Substitutions in a minibinder against a YbjN domain protein

The starting design is a 77-residue minibinder with three helices, set against the strands and neighbouring loops of a YbjN domain-containing protein from Rhodobacterales. All structures here are computed, and each effect reflects a prediction of interface quality rather than a measurement.

Target sequence: MALICAAPVAAQSADDILDGSDPGAILEIARGYGSAMLDVDGVGDPKISGRIDGQPYDVFFYGCDDGGRNCMSLQFTTWYIGTRPSAEVVSTWNDENRFGTAYIDRDGDLAVDMDVNLFGGVTRRNLDDTFDWWRVVLDEVRGDLVD

Starting binder sequence: GLNIDDPLAHFREVLNGYDFTEEEKEEILKEIEKLLKQLPDDLNKIDRGDEKASFMNRAGFFDSVDELIEKKLKEKQ

A model of the two together, with the target as the first chain:
């Protein structure tokens, strides 16, 4: 007799409160914006890898307890390998745009991140809107800094 | 373990958005499974360089999946 590990079947509501204790619920939101996978990183914390409109991105989970649970915050991040804007261009973009932060990494490549606090919980509607803002950030970066 | 995600089920749903037969979907999924098994374990996130390397490996995986789908679509022409 094999043990069956069934995923819970639950109705999702826009008013449900989510936090870093349920990376699966966060993954399902991410999958509304493109393909995405849930991973566990080298220290045991969750990580989501995905793609929106052709652009890959990661969602890193931070502030986790032992065993990678109850993470308190997320960082959306992406890199544009070979895109090498000047520091002045990046500084101007940051002054003119909200939510995302652009920077030049040690290799000279453009990187963009967006930090999100989950402590105290957020509604599913709020977190979905956060992913939509991430999509907007990616679209603006593509138009302003890459093309 | 704690990660009970089934990425093949996810990619099956992705493939359902295309005009593939069940046999074609199973062929593509078999190749996706090979790509997943070749995907390196994630890196420590203590260093931004480790995070970038993990990002690049995952970006490459998604690119490979897109290439598989495109190839199968061209074979149908």
């Amino acid at each position: 007799m094999a043990l069956i590990c069934a995923a819970p079947v639950a109705a999702q509501s826009a008013d449900d409160i989510l936090d870093g204790s349920d990376p699966g619920a966060i993954l399902e939101i991410a999958r509304g914006y493109g393909s995405a996978m849930l991973d566990v990183d080298g220290v045991g914390d969750p990580k989501i890898s995905g793609r929106i409109d052709g652009q890959p991105y990661d969602v890193f989970f931070y502030g986790c307890d032992d065993g990678g649970r109850n993470c308190m915050s997320l960082q959306f991040t992406t890199w544009y390998i070979g895109t090498r804007p000047s520091a002045e261009v990046v500084s101007t973009w940051n002054d003119e745009n909200r939510f995302g932060t652009a920077y030049i990494d040690r290799d000279g490549d453009l990187a963009v991140d967006m930090d999100v606090n989950l402590f105290g919980g957020v509604t599913r509607r709020n977190l979905d809107d956060t992913f939509d803002w991430w999509r907007v950030v990616l679209d603006e970066v593509r138009g302003d800094l890459v093309d | 373990g704690l990660n009970i995600d089934d990425p093949l089920a996810h990619f099956r749903e992705v493939l359902n958005g295309y005009d593939f037969t069940e046999e074609e979907k199973e062929e593509i999924l078999k190749e996706i499974e090979k790509l997943l098994k070749q995907l390196p374990d994630d890196l420590n996130k203590i260093d931004r360089g480790d995070e970038k390397a993990s990002f690049m490996n995952r970006a490459g995986f998604f690119d490979s999946v897109d290439e598989l789908i495109e190839k199968k679509l061209k074979e149908k022409q």

The binder's first helix lies near target R31 and the stretch from S35 to L38, and its second reaches the region around target G42. Its third runs across the strands, from target W79 and an acidic cluster at one end to target M37 and R51 at the other. Each mutant is made from the baseline, meaning the best design so far, and is compared with it. Substitutions always refer to the binder.

The first mutant is L36->Y/F62->L. Binder L36, in helix 2, only grazes target M37, while F62, in helix 3, rests against target S35, M37, S49, G50 and R51. The pair comes out behind in the prediction. The tyrosine meets target M37 and hydrogen bonds to target D39, but the leucine keeps only target G50 and R51. Losing the broad ring probably costs more than the tyrosine adds.

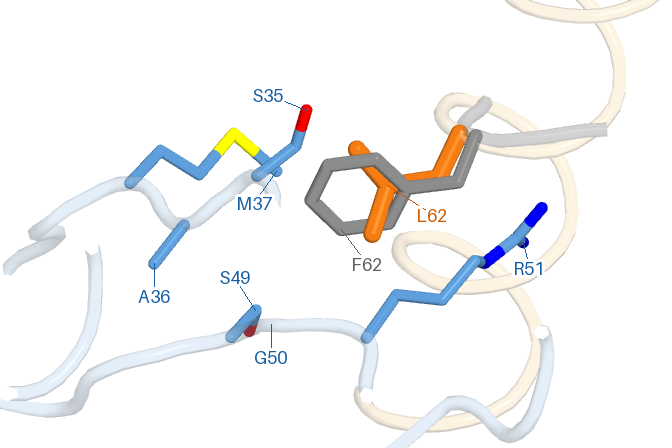
Binder F62->L, with the old side chain gray, the new one orange and target residues, including M37, G50 and R51, blue. Throughout, dashed lines are the polar contacts of just the one model drawn; the text counts only contacts that most of the models share.

P7->A replaces a helix 1 proline that touches target M37. This mutant is predicted to bind more tightly and becomes the baseline. Alanine keeps that contact, and binder L2 gains contacts with target M37 and D39, although binder D5 loses its salt bridge to target R31. Removing the rigid proline may let the start of the chain settle more comfortably.

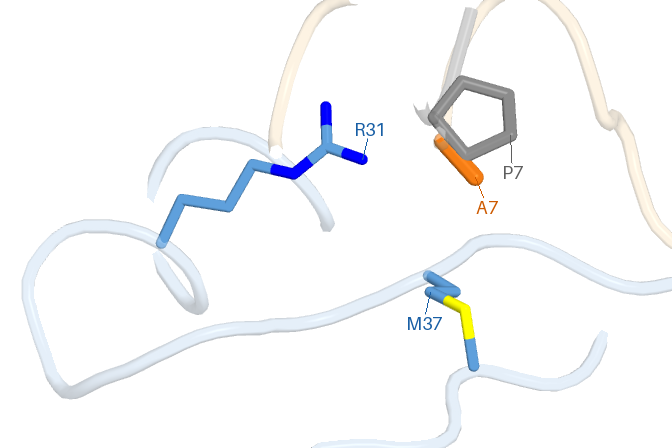
Binder P7->A beside target R31 and M37.

F55->R/F62->N changes two rings on helix 3. Binder F55 lies against target P56, Y57, T78 and W79, and F62 covers the patch around target M37 and G50. The mutant is expected to be a far weaker binder. The prediction cannot place it reliably, so there are no new contacts to interpret. Plausibly, these polar side chains cannot replace the surface the rings bury.

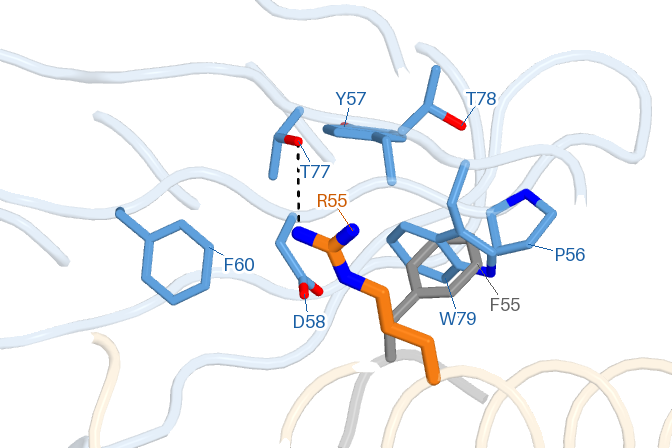
Binder F55->R with target P56, Y57, T78 and W79.

In H10->D/I28->M, the helix 1 histidine hydrogen bonds to target R31, S35 and the backbone of A36, while the helix 2 isoleucine has no lasting target contact. The change is predicted to diminish binding. Aspartate forms a salt bridge with target R31 but loses the other two partners, and methionine makes no regular contact either. A charge pair seems an incomplete replacement for the ring's reach.

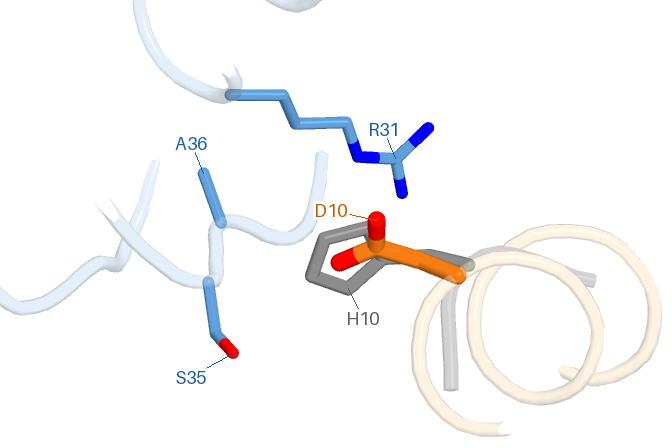
Binder H10->D near target R31, S35 and A36.

L36->G/F55->E alters the leucine that skims target M37 and the ring beside target P56 and W79. It is predicted to be very damaging. Glycine offers no contact and may loosen helix 2. Glutamate hydrogen bonds to target T78 and the backbone of W79, but loses target P56 and sits near target D58. Repulsion between the acids and the cost of burying a charge could outweigh the new bonds.

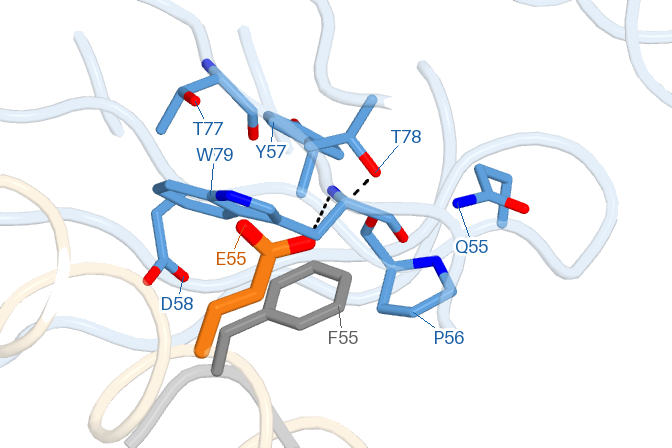
Binder F55->E among target P56, D58, T78 and W79.

H10->T/F11->V changes neighbours in helix 1: the histidine spanning target R31, S35 and A36, and a phenylalanine touching target S35 and M37. The prediction puts this mutant far behind. Threonine retains only a hydrogen bond to target R31, and valine has no persistent contact. Both are short, beta-branched residues, so lost coverage and a less stable helix are both possible causes.

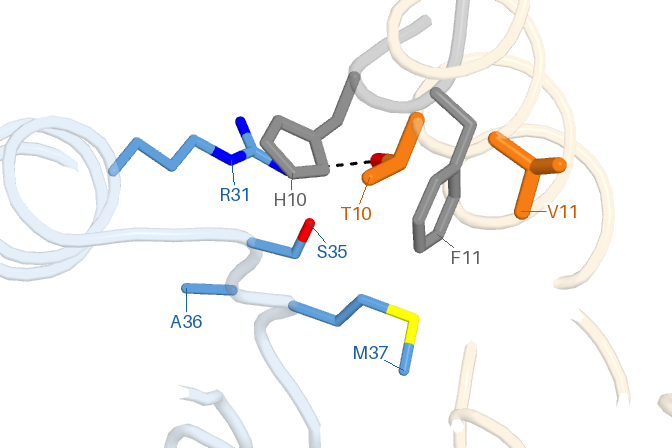
Binder H10->T/F11->V opposite target R31, S35, A36 and M37.

Next comes N44->H/F62->L. Binder N44, in helix 2, touches target F60 and shares a backbone hydrogen bond with target G42, while binder F62 spans target M37 and R51. Weaker binding is predicted. Histidine contacts target V43 instead, and leucine again reaches only target G50 and R51. The repeated loss suggests that the ring matters, though the leucine is never tested alone.

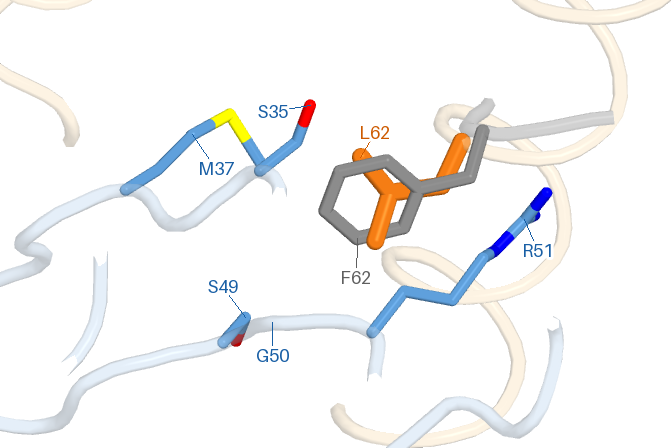
Binder F62->L with target S35, M37, S49, G50 and R51.

K52->Q/F62->V changes that same ring along with a helix 3 lysine, which lies against target W79 and I81 and forms salt bridges with target D105, D107 and D109. The pair is predicted to diminish binding sharply, and no dependable arrangement of the complex emerges. Neutral glutamine presumably serves the acidic cluster poorly and valine covers less surface, but their effects cannot be separated.

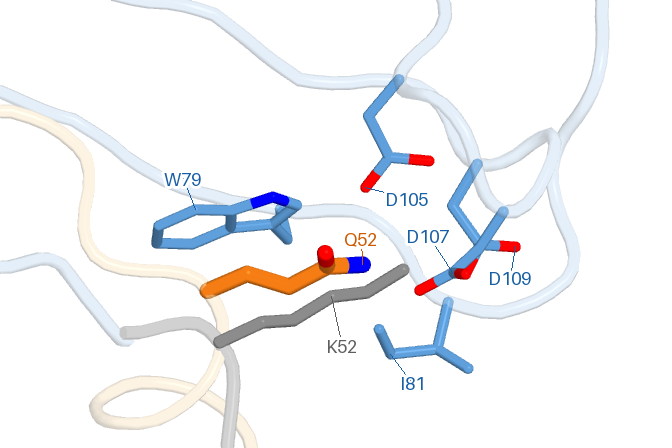
Binder K52->Q laid onto the baseline's pose, near target W79, D105, D107 and D109.

R58->N/F61->M also falls in helix 3. Binder R58 forms a salt bridge with target D39 and touches target S49, close to the like charge of target K47, while binder F61 contacts target M37. This mutant is expected to be a weaker binder. Asparagine hydrogen bonds to target S49 but loses target D39, and methionine keeps the ring's contact. The missing link to the acid is a likely contributor.

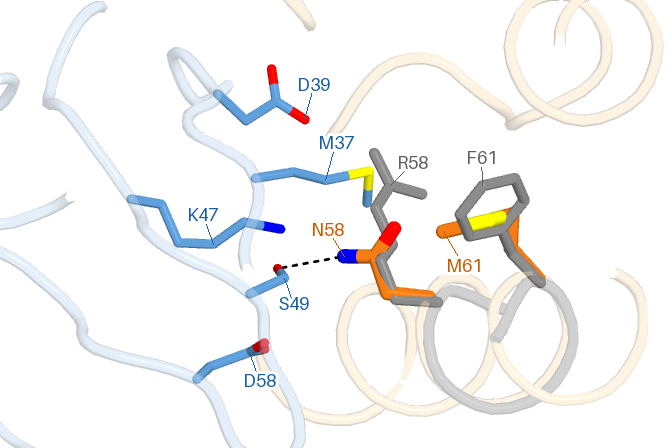
Binder R58->N/F61->M beside target M37, D39, K47 and S49.

H10->F/K52->F puts phenylalanine in place of both the histidine beside target R31 and the lysine facing the target's acidic cluster. Binding is predicted to be much weaker, and the binder's position is too uncertain to assign contacts. Phenylalanine can supply neither the histidine's hydrogen bonds nor the lysine's charge, so either loss could contribute.

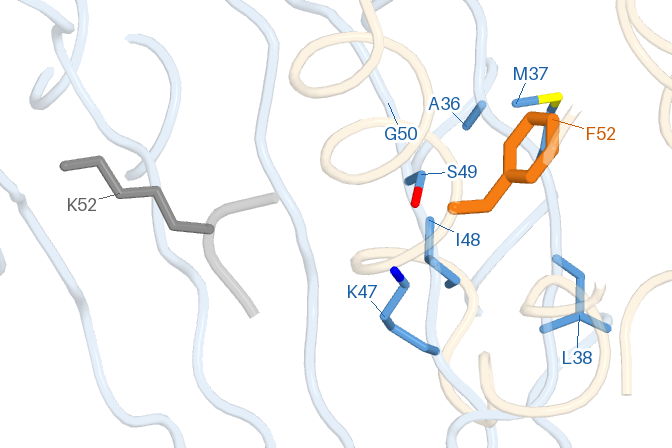
Binder K52->F laid onto the baseline's pose, with target M37, L38, K47 and S49 drawn.

In D6->E/R58->Y, the helix 1 aspartate pairs with target R31, and the arginine pairs with target D39 near target K47. The combination is predicted to boost binding, and both substitutions join the baseline. Glutamate keeps the salt bridge, despite approaching target E28. Tyrosine hydrogen bonds to target D39 and lies against target M37 and S49. It may help by holding the acid and adding nonpolar contact without repelling the lysine, though glutamate could share the credit.

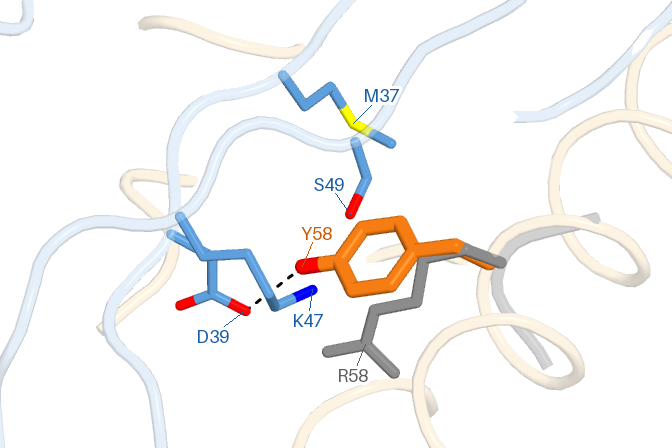
Binder R58->Y among target M37, D39, K47 and S49.

E6->Q/A59->V replaces the glutamate paired with target R31 and a helix 3 alanine touching target P56. It comes out behind in the prediction. Glutamine only brushes target R31, valine still meets target P56, and binder F62 loses target S35. The lost salt bridge is a plausible cause, and the bulkier valine may also nudge helix 3.

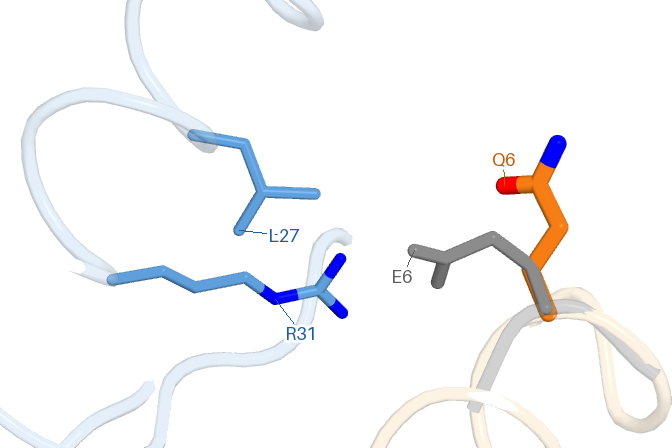
Binder E6->Q near target L27 and R31.

A7->D/V14->T changes two helix 1 residues, the alanine against target M37 and a valine at the fringe of target S35. The pair is predicted to be advantageous and is carried forward. Aspartate keeps target M37 and adds a salt bridge to target R31, while threonine stays peripheral. Binder L2 also shifts its backbone hydrogen bond from target D39 to L38. The added charge pair is the likeliest explanation, although it is not tested separately.

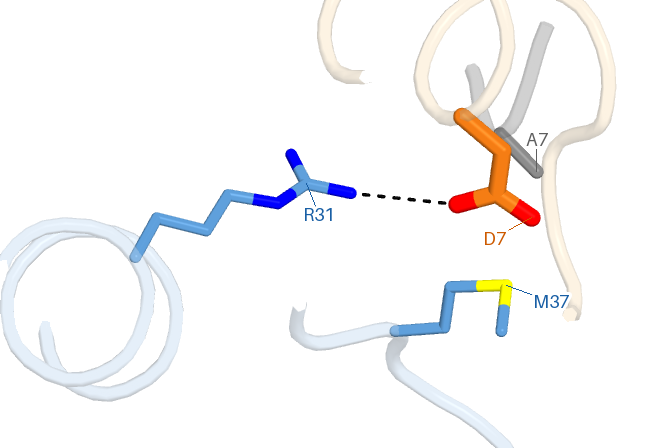
Binder A7->D beside target R31 and M37.

In H10->I/E51->A, the histidine touches target R31 and S35 and bonds to the backbone of target A36, while the helix 3 glutamate contacts target F60. This mutant is predicted to bind far more weakly. Alanine preserves its contact, but isoleucine keeps only target R31, and binder D63 loses its salt bridge to target R51. Reduced coverage at binder position 10 again looks like part of the reason.

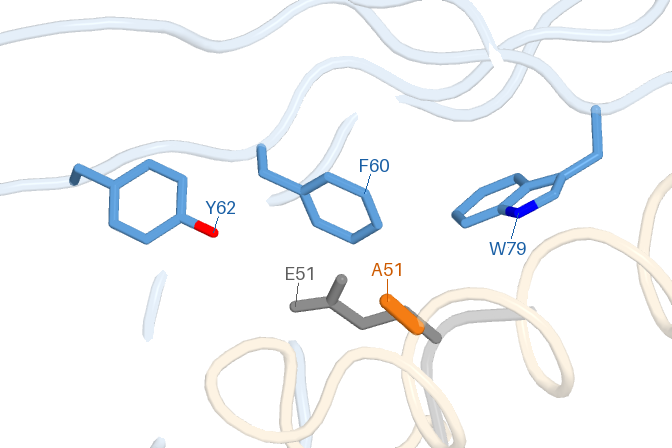
Binder E51->A with target F60, Y62 and W79.

F55->M/Y58->N replaces the ring beside target P56 and W79 and the tyrosine spanning target M37, D39 and S49. A much weaker binder is expected. Methionine retains the phenylalanine's partners and adds target D58, whereas asparagine holds only target S49. That points toward the loss of tyrosine, though a flexible methionine may also fit less snugly than a flat ring.

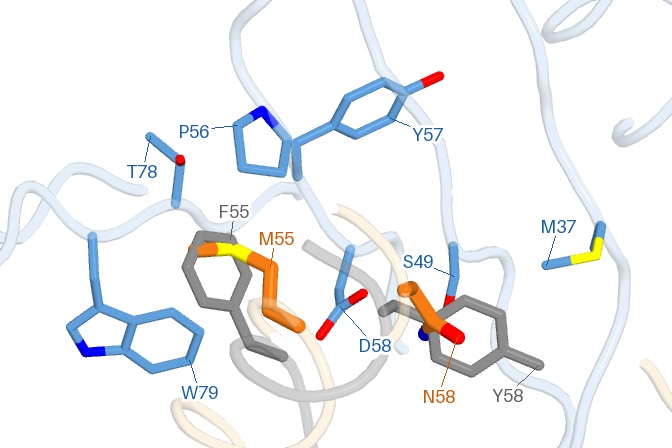
Binder F55->M/Y58->N among target M37, S49, P56, D58 and W79.

G1->A/Y58->L changes the binder's first residue, which lightly contacts target M37, L38 and D39, and the tyrosine bonded to target D39. It comes out far behind in the prediction. Alanine makes a backbone hydrogen bond to target D39, but leucine touches only target S49. Nonpolar character alone appears insufficient at binder position 58, where tyrosine offers both length and a hydroxyl group.

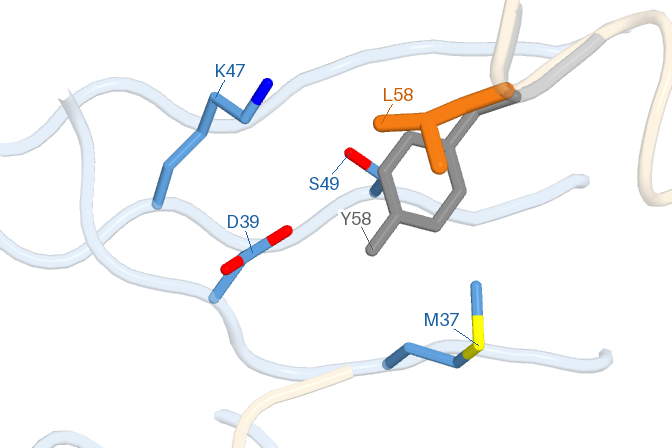
Binder Y58->L near target M37, D39, K47 and S49.

H10->Y/R48->K alters the histidine beside target R31, S35 and A36, and a loop arginine that grazes target G42. The pair is predicted to be tolerated, with essentially no change, so the baseline stays. Lysine remains peripheral. Tyrosine keeps target R31 and S35 without the bond to target A36, and binder E6 and D7 lose their salt bridges. A polar ring may be enough here, but the contacts do not explain why those losses cost so little.

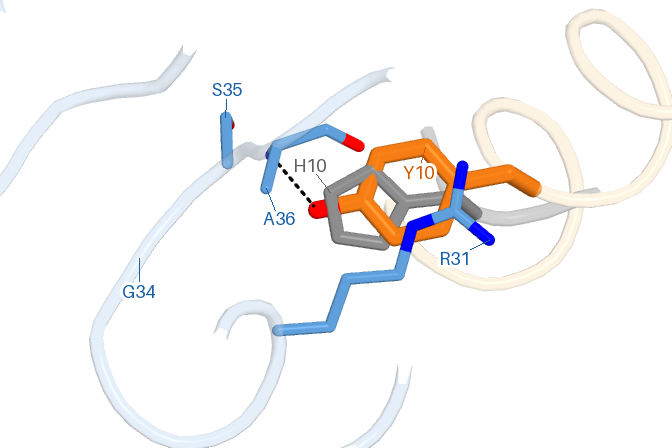
Binder H10->Y with target R31, G34, S35 and A36.

The best design overall carries D6->E/P7->D/V14->T/R58->Y relative to the start. It comes out far ahead of the starting design in the prediction, and its interface is modelled with confidence.

Final binder sequence: GLNIDEDLAHFRETLNGYDFTEEEKEEILKEIEKLLKQLPDDLNKIDRGDEKASFMNYAGFFDSVDELIEKKLKEKQ

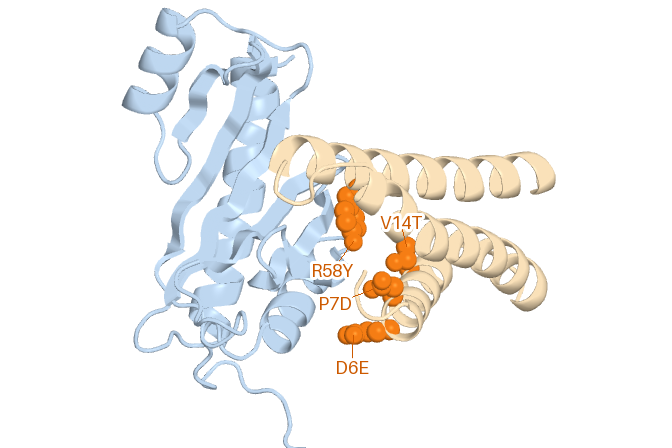
The whole final complex, with the target pale blue, the binder pale orange and side chains that differ from the start as orange spheres.

Against this target, the predictions favor a helix that lays aromatic side chains across the strands. Binder F55 sits by target P56 and W79, binder F62 covers the patch around target M37 and G50, and binder Y58 combines ring contact with a hydrogen bond to target D39. Complementary charges flank these rings, with binder K52 facing target D105, D107 and D109, and binder D63 and D66, both untested, facing target R51. On helix 1, the predictions favor acids at positions 6 and 7 near target R31, and histidine or tyrosine at position 10 to reach both target R31 and S35.

Most substitutions come in pairs, so the advice on single positions is an inference. With that caution, the predictions favor a binder that avoids proline at 7, small or branched residues at 10, loss of the positive charge at 52, charged residues at 55, and shorter, nonaromatic side chains at 58 and 62.